# Designing a nanobody against RusA

The target is crossover junction endodeoxyribonuclease RusA from Pseudoalteromonas.

Target sequence: MINLTLPYPPTVNHYWKSTVKRVAGNKGRVITRVSDEGKAFAEQVFWLVREQKAHKKLKADLKLVIHIYVPDRRRRDIDNLSKSLFDAMQKAGVYEDDTQIKDYRMIHSGIVKGGKVTLSIEEI

Starting nanobody, numbered sequentially along the chain: EVQLVESGGGLVEAGGSLRLSCVASGLTISTNAMAWFRQVPGQEREFVSHIARRLGITYYADSVKGRFTISRDNAKNAMYLQMNELKPDDTAVYYCAAARIDDGEYDLDVDDIFWGQGTQVTVSS

The predicted pose of the binder on its target:
């Protein structure tokens, strides 16, 4: 079992950036990449995973329990955080591929200035 | 070959200040992942601070937040840690750390972290 505390993730729309790449004439193709905000979050997760000794490159199927502490009292969807969080943890080497996550629960757990998430990761 | 060289450590009384420097060669600090860690003998290295490649966003361990300030000077290829209000618990060897970032998919090299030799900081009570 691995336990992690991480910063509040950017939402999926803030983690990923869609741009138009010209391919022929006036036609464009939408390309989606990690945004600058997403890149900064991924770097922070990388160093924090190492500090918390969670760089394990887990290969098994995984079950996650995730407690979300929102940064303020504004109404927020917590379900748009998972893709950002899972991608950043994969990039940090917690597990090899986020498709290993077979079961996860996201629980609104309160308000903390700046926000945070806590996770438990269990191999199934 | 990547080299990271820390300097600026020393002996200081509690409440004092020090400024650490990390000068990089063989690696550009503005395009890679950079952080400060510290280590007390017999313990594992502890995260202190990092400055994000993009946007220059800074992050700090709770134990140093409000007292330490990370910065970089891209022209000198250098990263700094300004340490104010030093406490005896801040006594450690301080290390500069770097990881390469692949710009294609923004992958960090999880297997190759470059470390400096460290600089000793000693805070007397």
């Amino acid at each position: 079992m691995i336990n992690l505390t991480l910063p509040y993730p950017p939402t999926v729309n803030h983690y990923w950036k869609s741009t138009v790449k010209r391919v022929a004439g006036n036609k464009g193709r939408v390309i989606t990449r990690v945004s600058d905000e997403g890149k900064a979050f991924a770097e922070q997760v990388f160093w924090l995973v190492r500090e918390q000794k969670a760089h394990k490159k887990l290969k098994a199927d995984l079950k996650l329990v995730i407690h979300i502490y929102v940064p303020d009292r504004r109404r927020r969807d917590i379900d748009n955080l998972s893709k950002s969080l899972f991608d950043a943890m994969q990039k940090a080497g917690v597990y090899e591929d986020d498709t290993q996550i077979k079961d996860y629960r996201m629980i609104h757990s309160g308000i903390v200035k700046g926000g945070k998430v806590t996770l438990s990761i269990e191999e199934i | 070959e990547v080299q990271l060289v820390e300097s600026g450590g020393g002996l200081v009384e509690a409440g004092g200040s020090l400024r650490l420097s990390c000068v990089a060669s063989g690696l550009t600090i503005s395009t890679n992942a950079m952080a400060w860690f510290r280590q007390v003998p017999g313990q594992e290295r502890e995260f202190v601070s990092h400055i994000a490649r993009r946007l220059g966003i800074t992050y700090y361990a709770d134990s140093v937040k409000g007292r330490f300030t990370i910065s970089r000077d891209n022209a000198k290829n250098a990263m700094y840690l300004q340490m104010n209000e030093l406490k005896p618990d801040d006594t450690a060897v301080y290390y500069c750390a770097a990881a390469r970032i692949d710009d294609g998919e923004y992958d960090l090299d999880v297997d190759d972290i470059f470390w400096g030799q460290g600089t000793q900081v000693t805070v007397s009570s």

All structures and binding effects described here are computed; none are measured.

## 1. What does L108V do in CDR3?

Result: Predicted binding is about the same, so the starting design remains the baseline. Leucine lies against the target's Glu43 and Phe46. The shorter valine keeps Phe46 and adds a backbone hydrogen bond to the target's Arg50, perhaps offsetting the loss of Glu43.

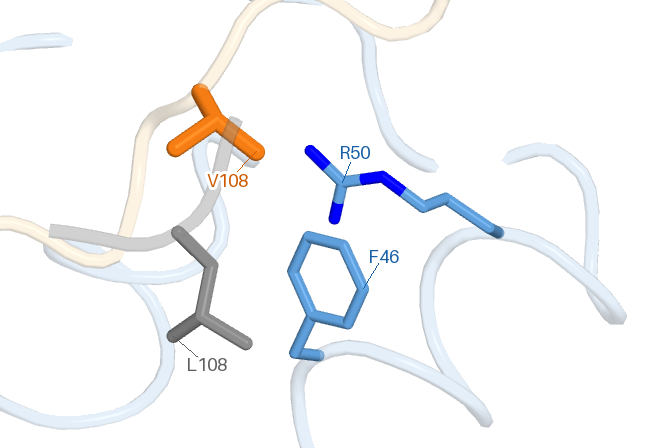
L108V near target Phe46 and Arg50, with the old binder overlaid on the new pose (old side chain gray, new orange, target residues blue). Each close-up shows one of several predicted models, with close polar atoms joined by dashes; the text counts only contacts that most of the models share.

## 2. How does Y59N affect CDR2?

Result: The modelled interaction gets weaker. Asparagine touches and hydrogen-bonds to the target's Gln44 just as tyrosine does, so local contacts don't explain the drop. Farther away, the binder's Ile101 and Tyr106 lose interactions with the target's Glu43.

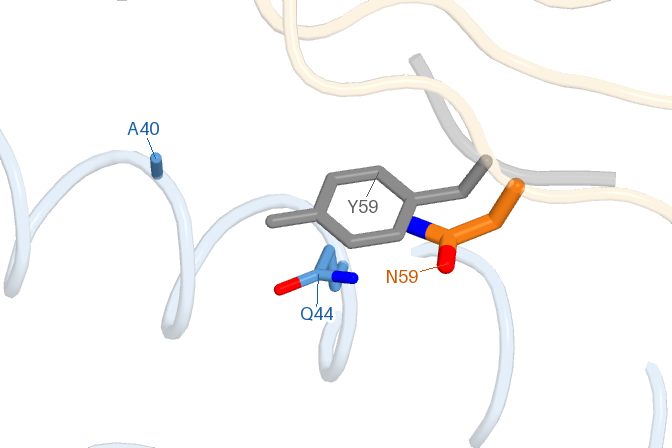
Y59N beside target Ala40 and Gln44.

## 3. What happens with V110I and I113V together?

Result: The variant is predicted to bind more weakly. Both CDR3 positions keep touching the target's Phe46, but both lose its Arg50, including the backbone hydrogen bond from position 110. That may be the cost, though neither change can be blamed alone.

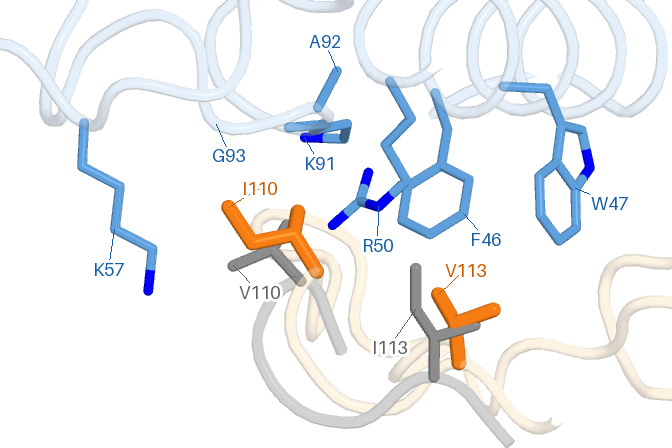
V110I and I113V near target Phe46, Trp47 and Arg50.

## 4. What does A33P do in CDR1?

Result: This variant is more likely to bind, by the model, and becomes the baseline. Alanine touches the target's Trp47, while proline also reaches its Glu43. That glutamate gains a hydrogen bond from the binder's His50 and a salt bridge from Arg53, though it loses Ile101 and its bond to Tyr106. Proline's rigid ring may help settle the neighboring side chains around it.

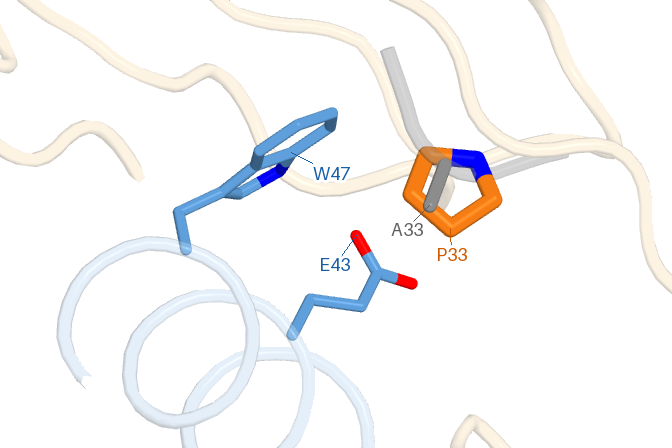
A33P beside target Glu43 and Trp47.

## 5. How do Y106W and V110H fare in CDR3?

Result: The pair is computed to be strongly unfavorable. Tryptophan trades tyrosine's contact with the target's Lys39 for Glu43. Histidine makes no lasting contact, giving up valine's hold on the target's Phe46 and Arg50. The binder's Leu108 also loses a backbone hydrogen bond that the baseline makes to the target's Lys91. Either larger side chain could be displacing the loop.

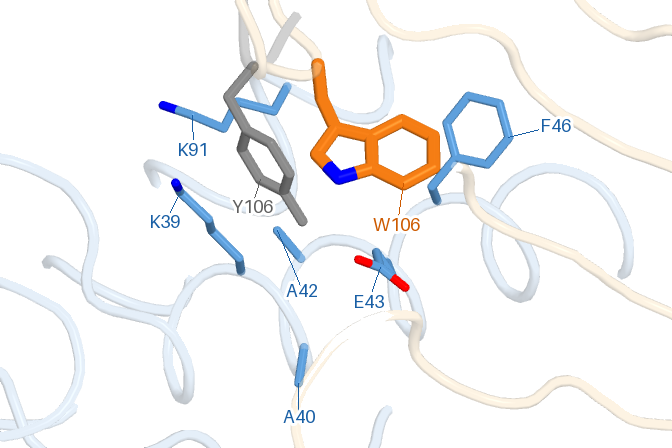
Y106W among target Lys39, Ala42, Glu43 and Lys91.

## 6. What does I113V do on its own?

Result: Predicted binding is much weaker. Valine keeps the target's Phe46 and Trp47 and even adds Arg50, so its own contacts offer no explanation. The losses lie elsewhere: binder Glu44's salt bridge to target Lys53, and the hydrogen bonds from binder His50 to target Glu43 and binder Leu108 to target Lys91.

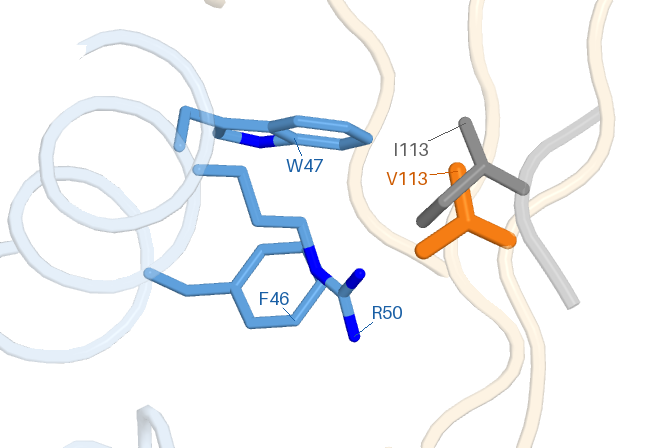
I113V against target Phe46, Trp47 and Arg50.

## 7. What comes of pairing R53I with D107F?

Result: The modelled interaction weakens sharply. In CDR2, isoleucine keeps the backbone hydrogen bond to the target's Glu43 but cannot form arginine's salt bridge. In CDR3, aspartate only grazes the target's Lys91, whereas phenylalanine also covers Ala42, Glu43 and Phe46. It may crowd the binder's Leu108, which loses its Lys91 bond, but the two effects cannot be separated.

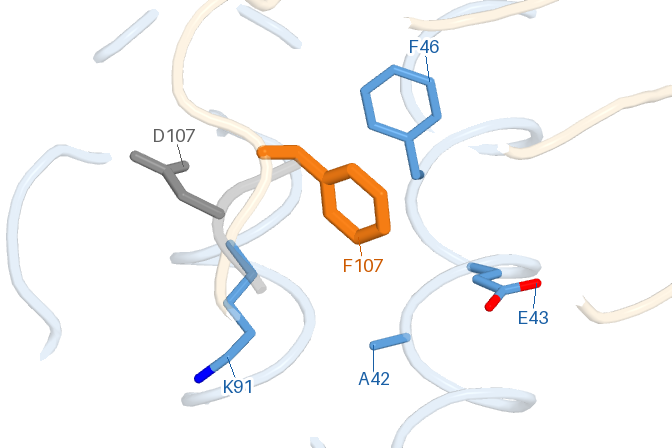
D107F near target Ala42, Glu43, Phe46 and Lys91.

## 8. How does L108V behave alongside Pro33?

Result: The variant is far less likely to bind, by the model. In this baseline, leucine rests against the target's Ala42, Glu43 and Phe46 and bonds backbone to backbone with Lys91. Valine merely skims the surface, and the binder's Asp109 loses the target's His55 and Lys57. Leucine seems to anchor the loop more firmly here than in the starting design, leaving more to lose.

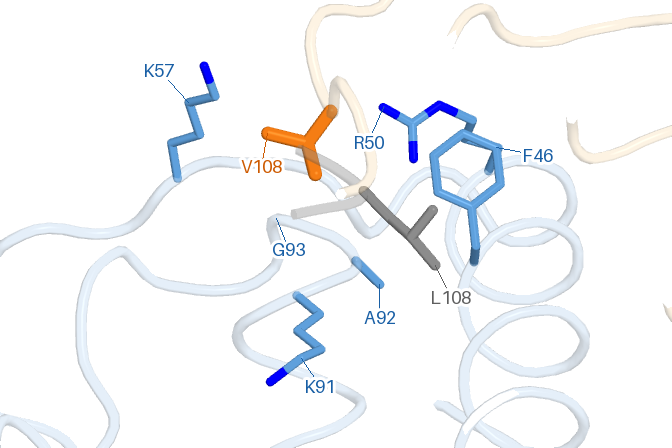
L108V near target Phe46, Arg50 and Lys91, with the old binder overlaid on the new pose.

## 9. What does L55H do in CDR2?

Result: The change is computed to be very unfavorable. Histidine keeps leucine's contact with the target's Asp36 and adds a hydrogen bond to it. However, the binder's Arg54 no longer rests against Asp36, and His50 loses its bond to the target's Glu43. Accommodating the polar ring may shift CDR2.

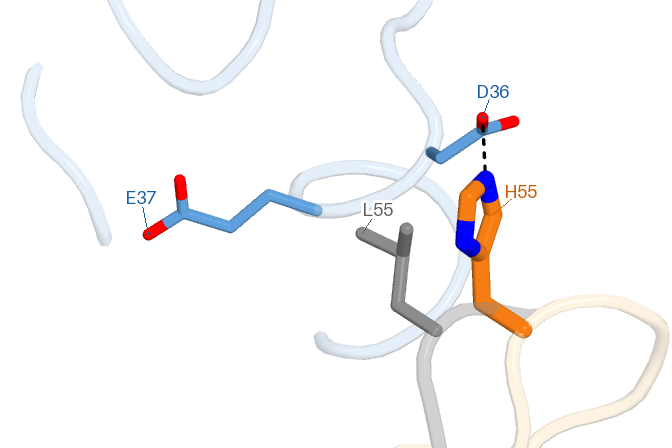
L55H beside target Asp36 and Glu37.

## 10. What about D107T in CDR3?

Result: This variant is predicted to bind much more weakly. Both side chains only brush the target's Lys91, although the binder's Asp109 loses some contact with the target's Lys57. The contacts explain little. Aspartate may help shape the loop or offer a useful negative charge near lysine.

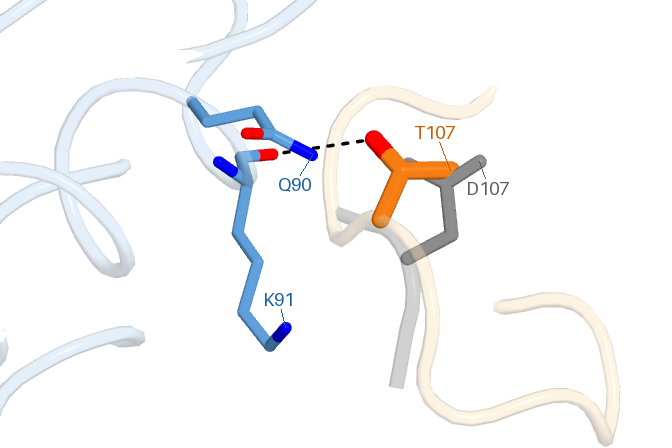
D107T near target Gln90 and Lys91.

## 11. How do I29V and R54K fare together?

Result: The modelled interaction is essentially unchanged, and the baseline stays. Position 29 in CDR1 has no persistent target contact either way. In CDR2, lysine still touches the target's Asp36 but loses both arginine's salt bridge to it and the close approach to the positive Lys39. Lost attraction and relieved repulsion may cancel.

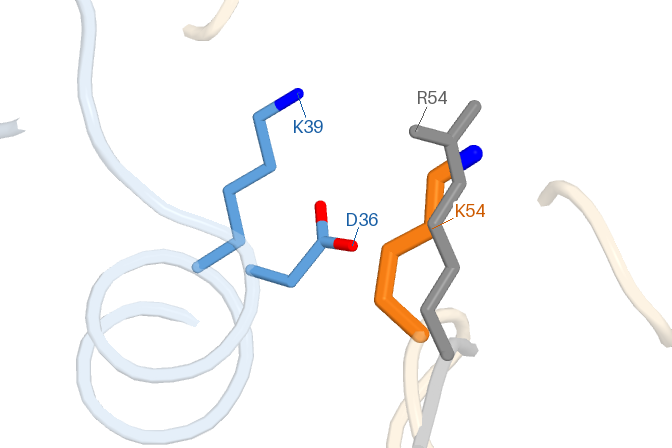
R54K beside target Asp36 and Lys39.

## 12. What happens when P33A joins Y106E?

Result: Predicted binding falls steeply. Alanine keeps proline's contacts with the target's Glu43 and Trp47, but the binder's His50 loses its bond to Glu43. At position 106, tyrosine lies against the target's Lys39, Ala42 and Lys91, while glutamate hardly reaches Lys91. Undoing the proline and removing the aromatic ring could both contribute.

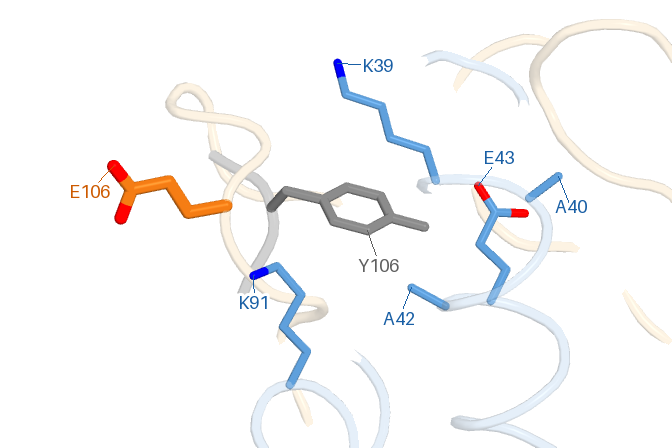
Y106E near target Lys39, Ala42 and Lys91.

## 13. What do I51L and L108F do?

Result: Together they are computed to be highly unfavorable. Position 51 in CDR2 stays marginal to the target's Glu43. Phenylalanine covers leucine's patch and touches the target's Lys91, but loses the backbone hydrogen bond to it. The binder's His50 also loses its Glu43 bond. The ring may be too bulky, though I51L could share responsibility.

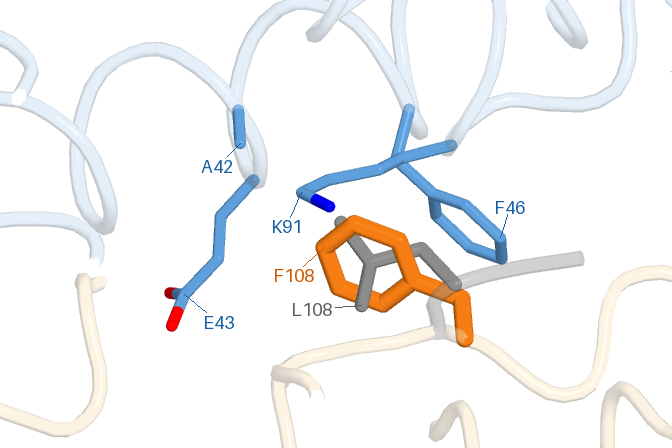
L108F against target Ala42, Glu43, Phe46 and Lys91.

## 14. How does R53K affect CDR2?

Result: The variant is much less likely to bind, by the model. No reliable pose emerges, so lysine's contacts are unknown. Arginine lies against the target's Glu43, with a salt bridge and a backbone hydrogen bond. Since lysine keeps the charge, arginine's reach and flat, hydrogen-bonding tip may be what matters.

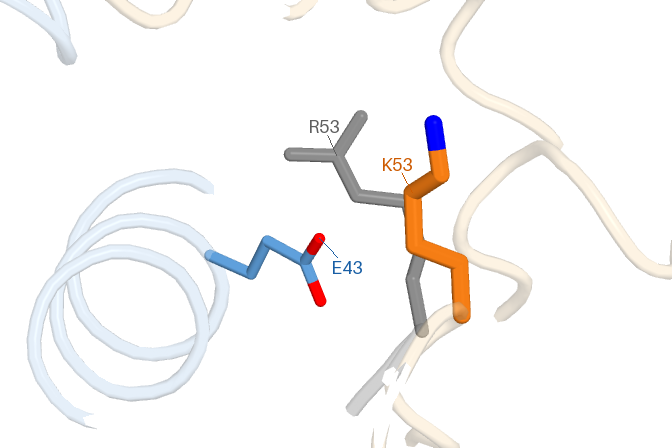
R53K with target Glu43.

## 15. What comes of L55I with V110S?

Result: The pair is predicted to bind more tightly and is carried into the baseline. Isoleucine keeps leucine's contact with the target's Asp36, while the binder's Arg54 withdraws from both Asp36 and the like-charged Lys39. Serine gives up the target's Phe46 but keeps the backbone hydrogen bond to Arg50, which the binder's Ile113 now touches too. A small residue may let CDR3 settle there, but neither change is tested alone.

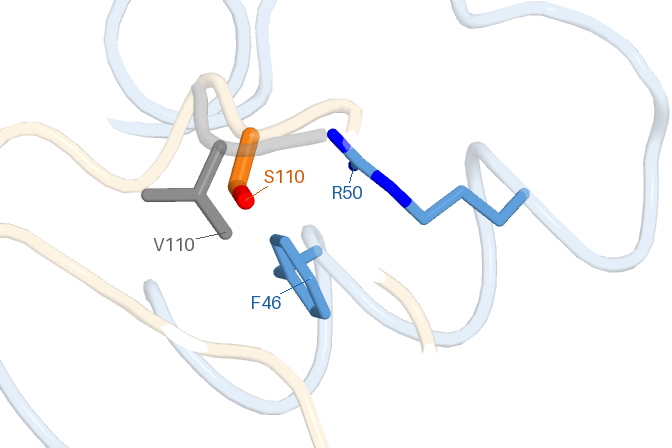
V110S near target Phe46 and Arg50.

## 16. What does I113V do alongside Ile55 and Ser110?

Result: The computed effect is roughly neutral, and Ile113 stays. Valine exchanges the target's Phe46 and Arg50 for Trp47, remaining on the same aromatic patch. The contrast with variant 6 suggests that this change depends on the surrounding sequence.

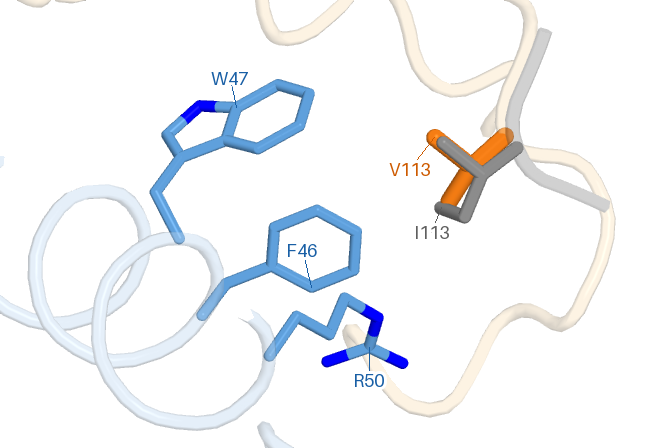
I113V among target Phe46, Trp47 and Arg50.

## 17. How do L108V and I113V combine?

Result: The modelled interaction gets weaker. Val113 touches the target's Phe46, Trp47 and Arg50, but Val108 retains only Phe46 and loses the backbone bond to Lys91. The binder's Asp109 loses the target's His55, Lys91 and Gly93. Since I113V alone is neutral on this baseline, shortening Leu108 is the likelier cause.

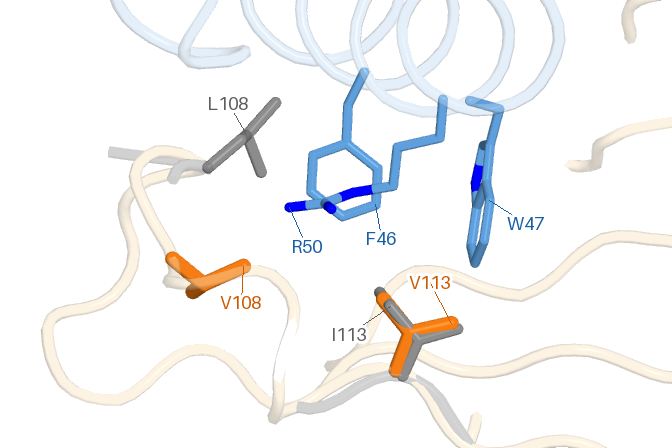
L108V and I113V near target Phe46, Trp47 and Arg50, with the old binder overlaid on the new pose.

## What this target wants from a binder

The best design is variant 15, carrying A33P, L55I and V110S. It is predicted to bind far more tightly than the starting nanobody, with a confidently modelled interface.

Final sequence: EVQLVESGGGLVEAGGSLRLSCVASGLTISTNPMAWFRQVPGQEREFVSHIARRIGITYYADSVKGRFTISRDNAKNAMYLQMNELKPDDTAVYYCAAARIDDGEYDLDSDDIFWGQGTQVTVSS

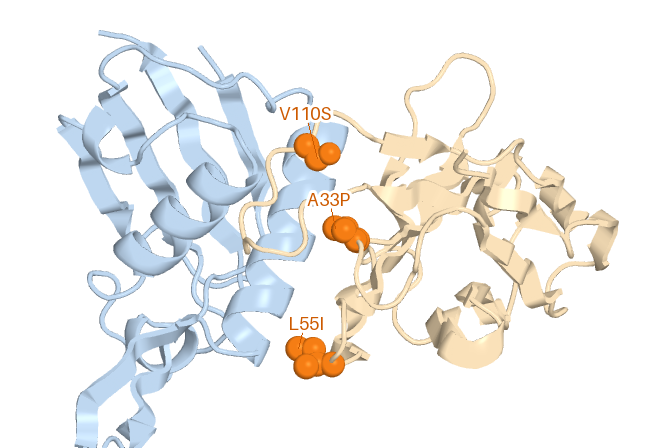
The final complex, with the target pale blue, the binder pale orange and side chains that differ from the start as orange spheres.

The predictions favor nonpolar cover for the target's helical Phe46 and Trp47. The binder's Pro33, Ala35, Ala97 and framework Phe37 and Phe47 surround the tryptophan, while Ala99, Leu108 and Ile113 meet the phenylalanine.

Beside that patch, they favor precise polar partners. The binder's His50 hydrogen-bonds to the target's Glu43 and Gln44, and Arg53 forms a salt bridge with Glu43. The His50 bond to Glu43 disappears in most of the steepest predicted declines.

In CDR3, the model prefers leucine at 108, with its backbone bonded to the target's Lys91, and a small residue at 110 that keeps its backbone bond to Arg50. Acidic side chains suit the target's loop lysines: binder Asp109 and Asp111 pair with Lys57, and Glu44 with Lys53.

The predictions also favor keeping the binder's Tyr59, Asp107 and an aliphatic residue at 55. They argue against lysine at 53 and, once Pro33 is present, valine at 108. Larger side chains at 106, 107, 108 and 110 all fare poorly in the model, though only in paired changes.